Interviewer: The target is the bacterial 9.5 kDa culture filtrate antigen cfp10A.

Target sequence: MSVTVSIPTIMRGLTGGEKRVQAEGATLSALIENLDANHPGLAERLLKDGKLNRFVNIYVDDEDVRFAGGLAAEVPEGASVTILPAVAGGAPDLR

Starting binder sequence: SDDELARIYKEMEEVLLGMEAIALRHGVPEDEIERLVKHALALKDPGAFWFLISQFRRILEASQRGDTAGVKRAFREAIRNIKERVKAQ

Predicted starting complex, target first:
Amino acid sequence: MSVTVSIPTIMRGLTGGEKRVQAEGATLSALIENLDANHPGLAERLLKDGKLNRFVNIYVDDEDVRFAGGLAAEVPEGASVTILPAVAGGAPDLR
Amino acid sequence: SDDELARIYKEMEEVLLGMEAIALRHGVPEDEIERLVKHALALKDPGAFWFLISQFRRILEASQRGDTAGVKRAFREAIRNIKERVKAQ
């Protein structure tokens, strides 16, 4: 029923130090809602203005969700979801 | 004020995400990433954001050159520099 979600180091203060947590959701958007319900603050880090944060990449198994429907991406039963930090293509706000 | 600090911490998180991303790409040990994050989140002074940007820039430049040893050195230096800044506040 649930899937394992891997959490980047910077966000682990929101998961009580856990690098992997369990979550539920058949789509990425539902999964993020469930993550935030159990670990308040995660949705704010993963979403900016209703869109995926440009400084994170999210993979369902080995597939980047941006190429699999974004927030509508399917999360199969038993999938591994990986949230990784990203340097957004030389983003100006980090220069 | 508390509102200004909250905004500064949010912006610092974006920089720290970038630092962690490069660290992972270049095989920086996870305990070093954890140490850097711990010290960075203890920064409370108004210049902390620009200071972290300066540390990130050095790490990013080494990564852009493909210099993994340079990335690891810059990351360890950042840990030291951040730790010392926390001590000075």
């Amino acid at each position: 029923m649930s899937v394992t979600v891997s959490i980047p180091t910077i966000m682990r203060g929101l998961t009580g130090g856990e690098k992997r947590v369990q979550a539920e959701g058949a789509t990425l958007s539902a999964l993020i809602e469930n993550l935030d319900a159990n670990h308040p603050g995660l949705a704010e880090r993963l979403l900016k203005d209703g869109k995926l944060n440009r400084f994170v990449n999210i993979y369902v198994d080995d597939e980047d969700v941006r190429f699999a429907g974004g927030l509508a991406a399917e999360v199969p039963e038993g999938a591994s979801v990986t949230i990784l930090p990203a340097v957004a293509g030389g983003a100006p706000d980090l220069r | 004020s508390d509102d200004e600090l909250a905004r500064i911490y949010k912006e610092m998180e974006e920089v720290l995400l970038g630092m962690e991303a490069i660290a992972l790409r270049h095989g920086v040990p996870e305990d070093e990433i954890e140490r850097l994050v711990k010290h960075a989140l203890a920064l409370k002074d108004p210049g902390a954001f620009w200071f972290l940007i300066s540390q990130f820039r050095r790490i990013l430049e080494a990564s852009q050159r493909g210099d993994t040893a340079g990335v690891k050195r810059a990351f360890r230096e950042a840990i030291r520099n951040i730790k010392e800044r926390v001590k000075a506040q």

All structures and outcomes here are computed predictions, not laboratory measurements.

What happens when the binder takes Gly18Met and Leu60Phe together?

Designer: That mutant ranks higher than the start and becomes the parent, the design that further changes build on. In the binder's first helix, Gly18 only grazes target Val87, whereas methionine packs against both Val87 and Phe55, plausibly filling a hydrophobic gap. Position 60, in the third helix, has no stable target contact before or after. Binder Lys10 also loses its closeness to the like-charged target Lys48, and binder Glu13 stops packing against target Arg45. This mutant alone cannot divide the credit between the changes.

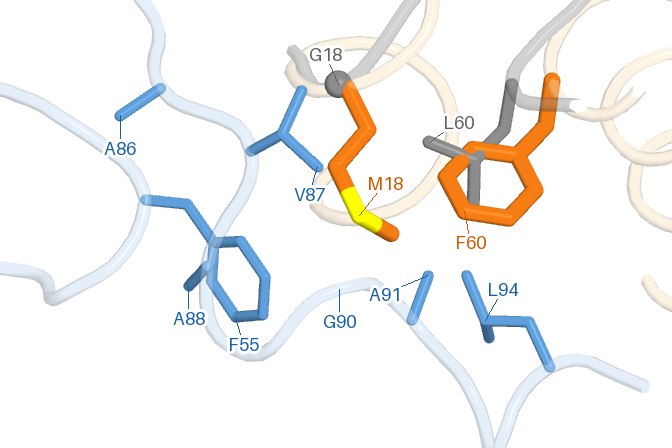
Gly18Met and Leu60Phe, with old side chains gray, new ones orange and target residues, including Phe55, Val87 and Leu94, blue. The close-ups each come from a single predicted structure, whose polar contacts are dashed; the description keeps to bonds found in a majority of the models.

Interviewer: What about Glu14Thr in the first helix?

Designer: It ranks about level with the parent, so Glu14 stays. Threonine lies against target Phe55 as glutamate does, which suggests that this contact needs no charge. Meanwhile, binder Leu41 picks up target Ile10 and binder Leu17 lets go of target Phe55.

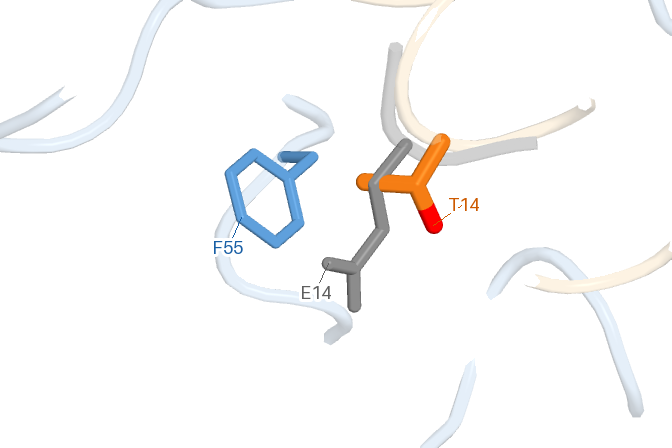
Glu14Thr beside target Phe55.

Interviewer: And Glu14Leu combined with Glu20Leu?

Designer: The pair underperforms severely in silico and is dropped. In the parent, binder Glu14 rests on target Phe55, while binder Glu20 hydrogen-bonds to target Thr9 and to the backbone of Thr9 and Ile10. The mutant cannot be placed reliably on the target. Leucine's side chain cannot form those bonds, a likely cause, although the two changes are not separated here.

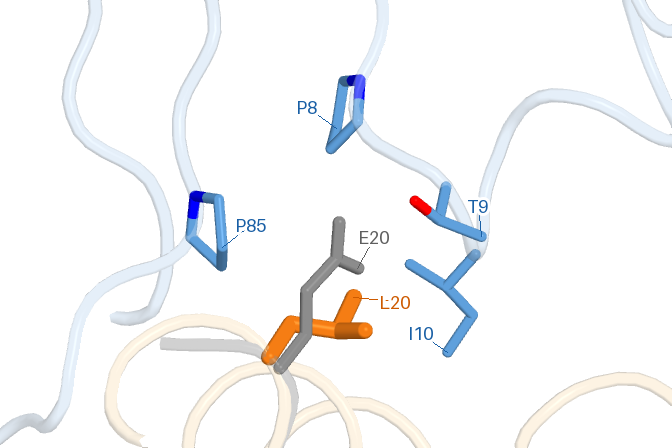
Glu20Leu, with the mutant laid onto the parent's pose, near target Pro8, Thr9, Ile10 and Pro85.

Interviewer: How does Leu17Lys fare?

Designer: It is expected to be a far weaker binder, so the leucine stays. From the first helix, Leu17 nestles among target Ile10, Phe55, Val56 and Pro85. With lysine, no trustworthy binding arrangement emerges. Burying a charge among those nonpolar side chains probably costs too much, since it gives up water and gets little in return.

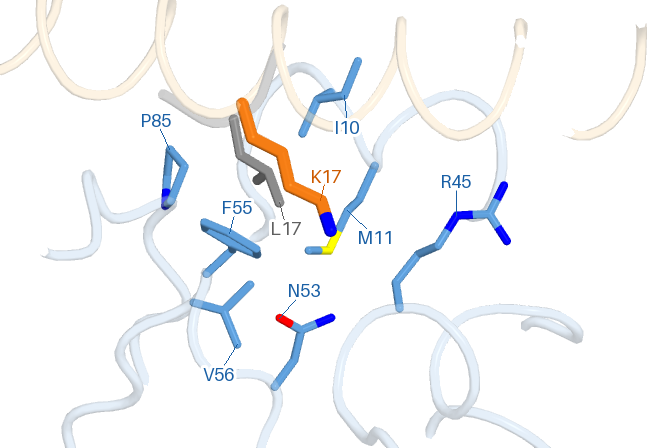
Leu17Lys amid target residues including Ile10, Phe55, Val56 and Pro85.

Interviewer: What do Lys10Glu and Ile53Val do together?

Designer: They are predicted to be helpful, and both enter the parent. Binder Lys10 has no lasting contact, while glutamate there just reaches target Lys48, whose positive charge should suit it. In the third helix, the smaller valine keeps isoleucine's packing against target Leu94. The charge reversal is a tempting explanation, but neither change appears alone.

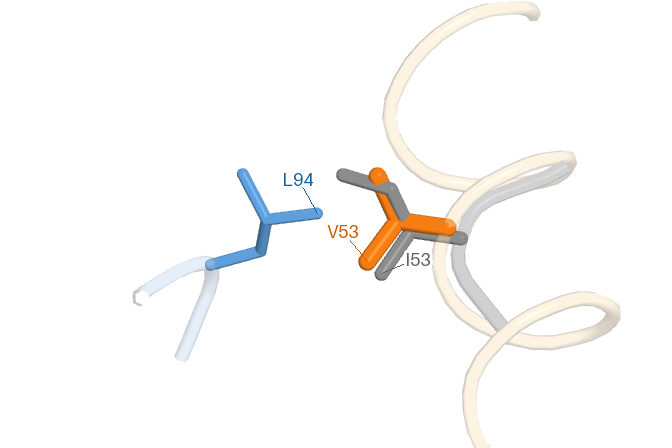
Ile53Val beside target Leu94.

Interviewer: Suppose the binder takes Arg25Ala and Phe56His.

Designer: That mutant ranks lower and is set aside. Alanine loses the faint contact that Arg25, in the first helix, makes with target Val87. In the third helix, Phe56 lies against target Ala91 and Pro92, but the more polar histidine only brushes Pro92. Binder Met18 and Ile22 also lose their packing with Val87. The hold on this target loop seems to loosen, through either change or both.

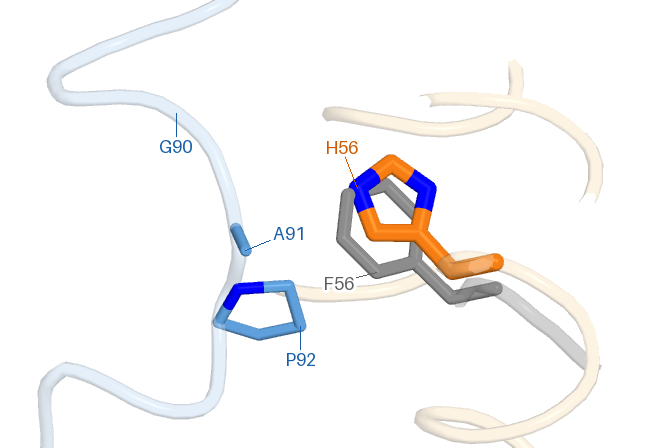
Phe56His near target Gly90, Ala91 and Pro92.

Interviewer: Back at binder position 14, what does Glu14Ala give?

Designer: It underperforms in silico, so glutamate remains. Alanine still meets target Phe55, so the contacts alone don't explain the drop. Since threonine is tolerated, the position may prefer something larger or more polar than a methyl group.

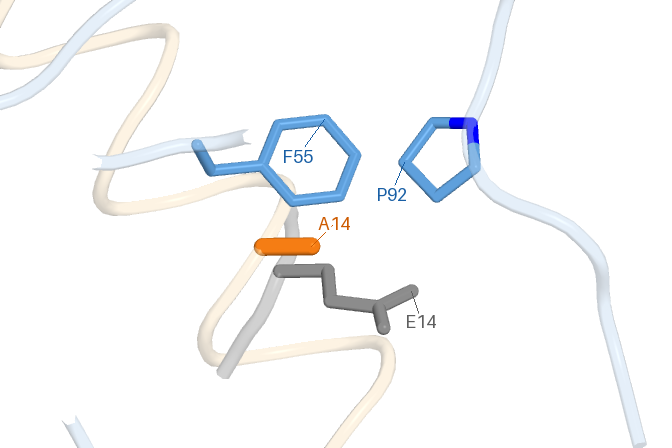
Glu14Ala with target Phe55 and Pro92.

Interviewer: How about Leu24Met, further along that helix?

Designer: The change is predicted to be harmful and is not kept. Both side chains sit against target Pro85, with no contact evidently lost. Perhaps branched leucine fits the proline ring better, or flexible methionine pays more to be held still.

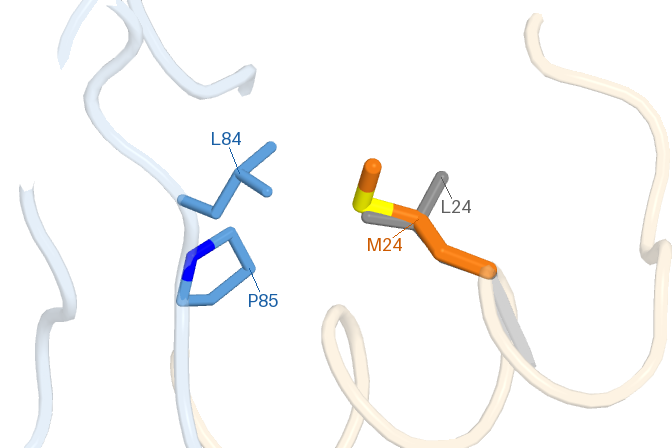
Leu24Met beside target Leu84 and Pro85.

Interviewer: What comes of Met18Ala?

Designer: This mutant ranks far lower, and Met18 stays. In the parent, the methionine spans target Phe55, Val87 and Pro92, whereas alanine scarcely reaches Ala86 and Val87. This isolates position 18 and supports the idea that a long hydrophobic side chain fills space that a small one leaves empty.

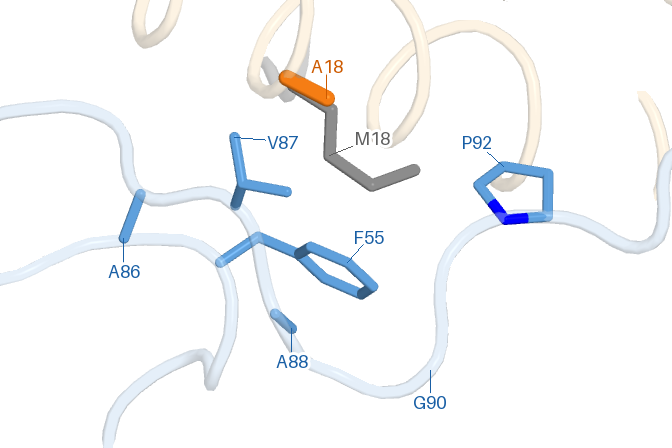
Met18Ala among target residues including Phe55, Ala86, Val87 and Pro92.

Interviewer: And Ile22Asn, one helical turn away?

Designer: A much weaker binder is expected, so the parent keeps isoleucine. Ile22 presses against target Val87, which asparagine only skims, and binder Met18 loses its packing there too. The two binder residues appear to enclose the valine together, a job poorly suited to a polar amide.

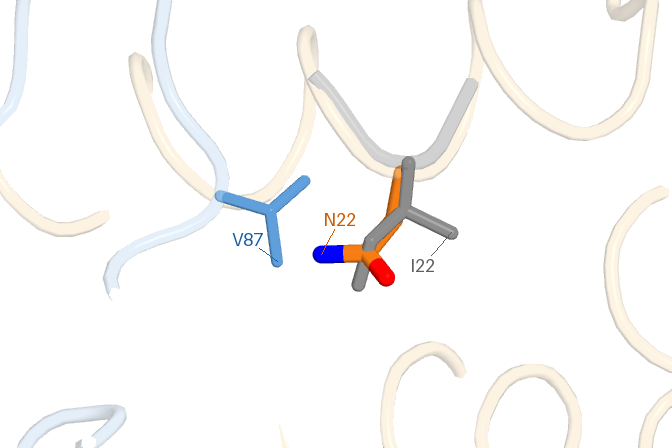
Ile22Asn beside target Val87.

Interviewer: What does Glu20Met do by itself?

Designer: It underperforms by a wide margin in silico and is discarded. Binder Glu20 fits against target Pro8, Thr9 and Pro85 while hydrogen-bonding to the backbone of Thr9 and Ile10. With methionine, the complex has no dependable predicted geometry. Those backbone groups lie at the start of a target helix, where free amides welcome a carboxylate. Hydrophobic bulk apparently cannot substitute, which also fits the mutant containing Glu20Leu.

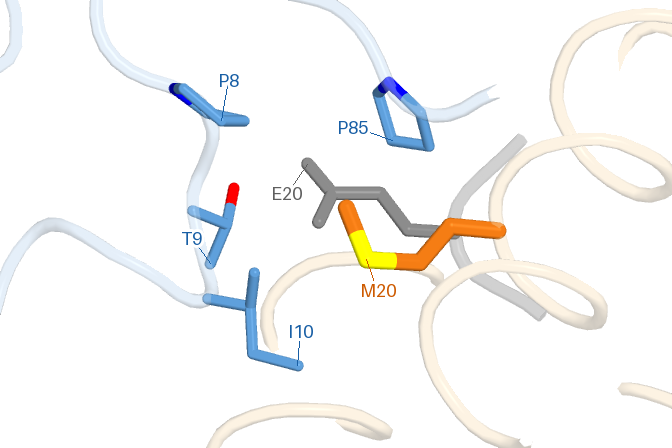
Glu20Met with target Pro8, Thr9, Ile10 and Pro85.

Interviewer: In the third helix, what is the effect of Trp50Glu?

Designer: It outperforms the parent in silico and takes its place. Tryptophan leans on target Leu94, while glutamate makes no persistent contact, and binder Phe56 now packs against that leucine. Removing the bulky ring may let the target's tail settle against Phe56, leaving the glutamate comfortably in water.

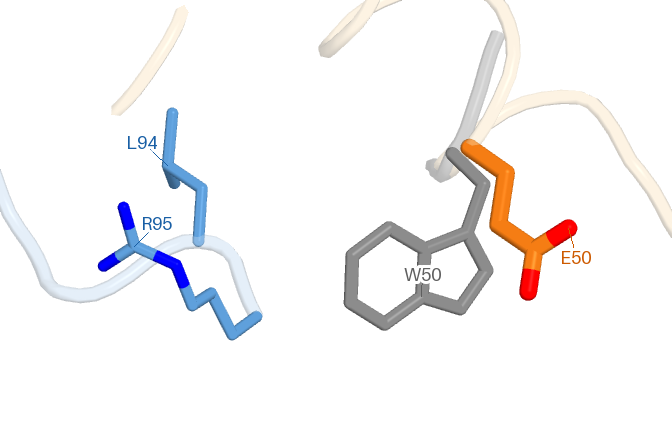
Trp50Glu near target Leu94 and Arg95.

Interviewer: What about Glu30Ser in the second helix?

Designer: It is predicted to be harmless but no gain, so Glu30 stays. Serine gives up the salt bridges to target Arg12 and Lys19. Elsewhere, binder Glu13 gains packing with target Arg45, and binder Phe56 loses target Leu94. The bridges may be worth little overall, as is common when water competes for the charges.

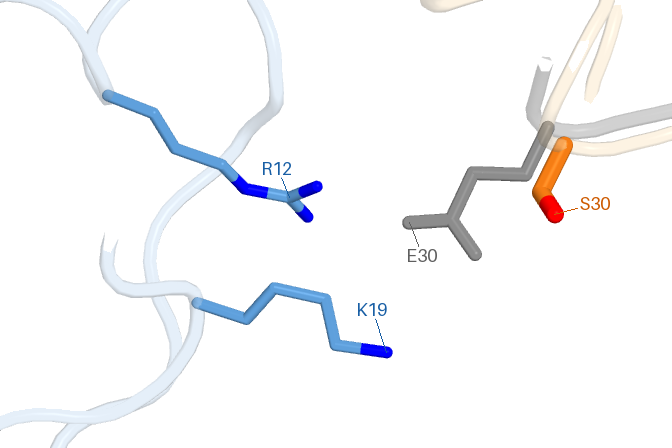
Glu30Ser with target Arg12 and Lys19.

Interviewer: How does Glu11Lys in the first helix turn out?

Designer: That mutant is expected to be a stronger binder and becomes the parent. Neither residue holds a steady contact with the target, so direct contacts don't account for it. Longer-range attraction to target Asp93, or better charge balance in an acidic stretch of the binder, is possible but speculative.

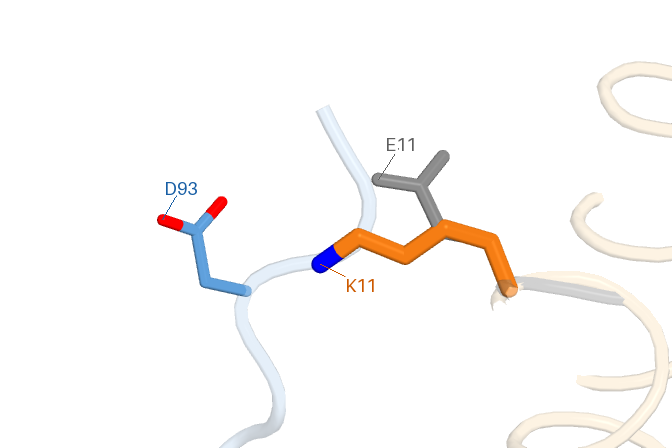
Glu11Lys with target Asp93.

Interviewer: And Val15Thr in the same helix?

Designer: The ranking hardly moves, and valine is retained. Its glancing contact with target Leu94 disappears with the similarly shaped but polar threonine. Binder Lys11 gains a hydrogen bond to the backbone of target Arg95, and binder Phe49 packs against Leu94, yet these additions bring no net predicted benefit.

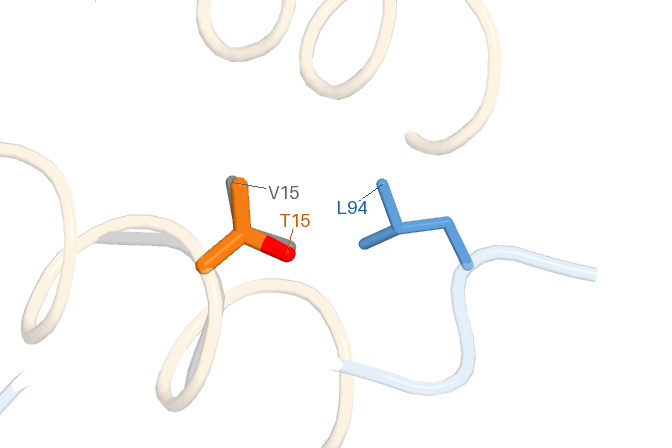
Val15Thr beside target Leu94.

Interviewer: What follows from Ser54Glu?

Designer: It is predicted to be neutral, leaving the parent as it is. Neither serine nor glutamate at this third-helix position engages the target consistently, which is probably why the added charge matters so little.

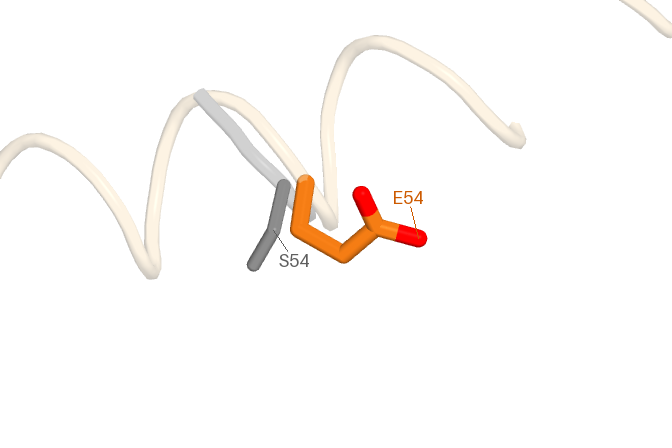
Ser54Glu, with no target residue close enough to be drawn.

Interviewer: What happens with Leu16Trp and Leu17Tyr together?

Designer: The mutant ranks far lower, and both first-helix leucines stay. Tryptophan keeps the contact with target Ile10. Tyrosine retains target Ile10, Phe55 and Val56, adds Met11 and a hydrogen bond to the Arg45 backbone, but loses Pro85. Binder Glu10 also loses the salt bridge it makes with target Lys48 in the parent, and binder Ile22 comes away from target Val87. The larger rings may shift the helix, though neither can be blamed individually.

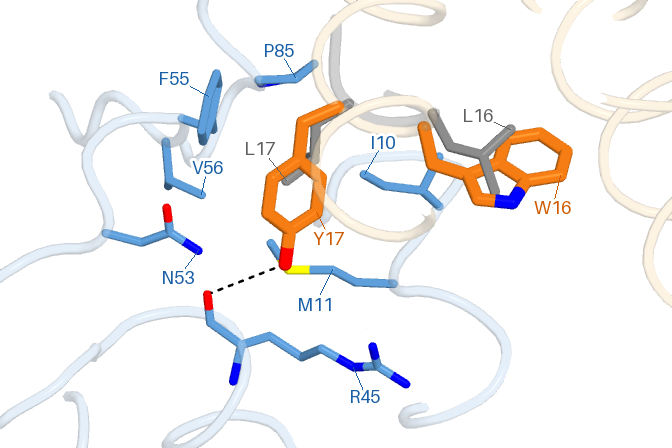
Leu16Trp and Leu17Tyr with target residues including Ile10, Met11, Arg45, Phe55 and Pro85.

Interviewer: Which design is best overall?

Designer: The parent carrying Lys10Glu, Glu11Lys, Gly18Met, Trp50Glu, Ile53Val and Leu60Phe. It ranks far higher than the start, and its interface is predicted with confidence.

Final binder sequence: SDDELARIYEKMEEVLLMMEAIALRHGVPEDEIERLVKHALALKDPGAFEFLVSQFRRIFEASQRGDTAGVKRAFREAIRNIKERVKAQ

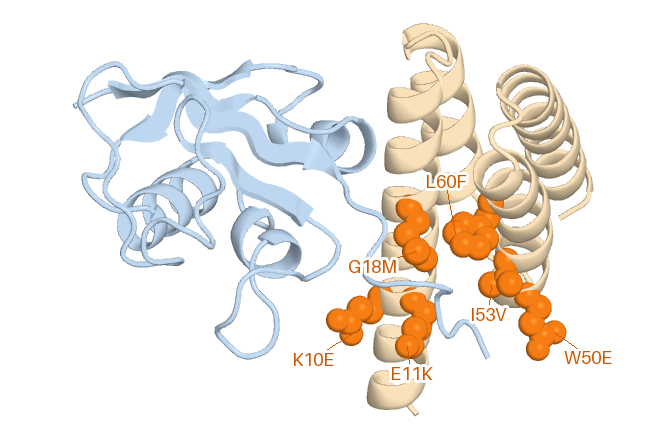
The whole final complex, with the target pale blue, the binder pale orange and side chains that differ from the start as orange spheres.

Interviewer: So what does this target want from a binder?

Designer: The predictions favor a hydrophobic face on the first helix with a polar anchor. Binder Glu20 supplies the anchor, hydrogen-bonding to the backbone of target Thr9 and Ile10. Binder position 17 suits leucine, against target Ile10, Phe55, Val56 and Pro85. Binder position 18 favors a long nonpolar side chain such as methionine, reaching target Phe55, Val87 and Pro92. Branched hydrophobic residues, binder Ile22 and Leu24, cover target Val87 and Pro85 respectively, and binder position 14 accepts glutamate or threonine against target Phe55.

In the third helix, binder Val53, Phe56 and Phe60 form a nonpolar bed for the target's tail at Pro92 and Leu94, though their separate contributions are unresolved. At the edges, the predictions prefer binder Glu50 and Lys11 even without steady contacts. Binder Glu10 pairs with target Lys48, while the salt bridges of binder Glu30 appear dispensable.

The predictions argue against lysine at binder position 17, large aromatics at 16 and 17 together, alanine at 14 or 18, a nonpolar replacement at 20, asparagine at 22, methionine at 24, and Arg25Ala combined with Phe56His.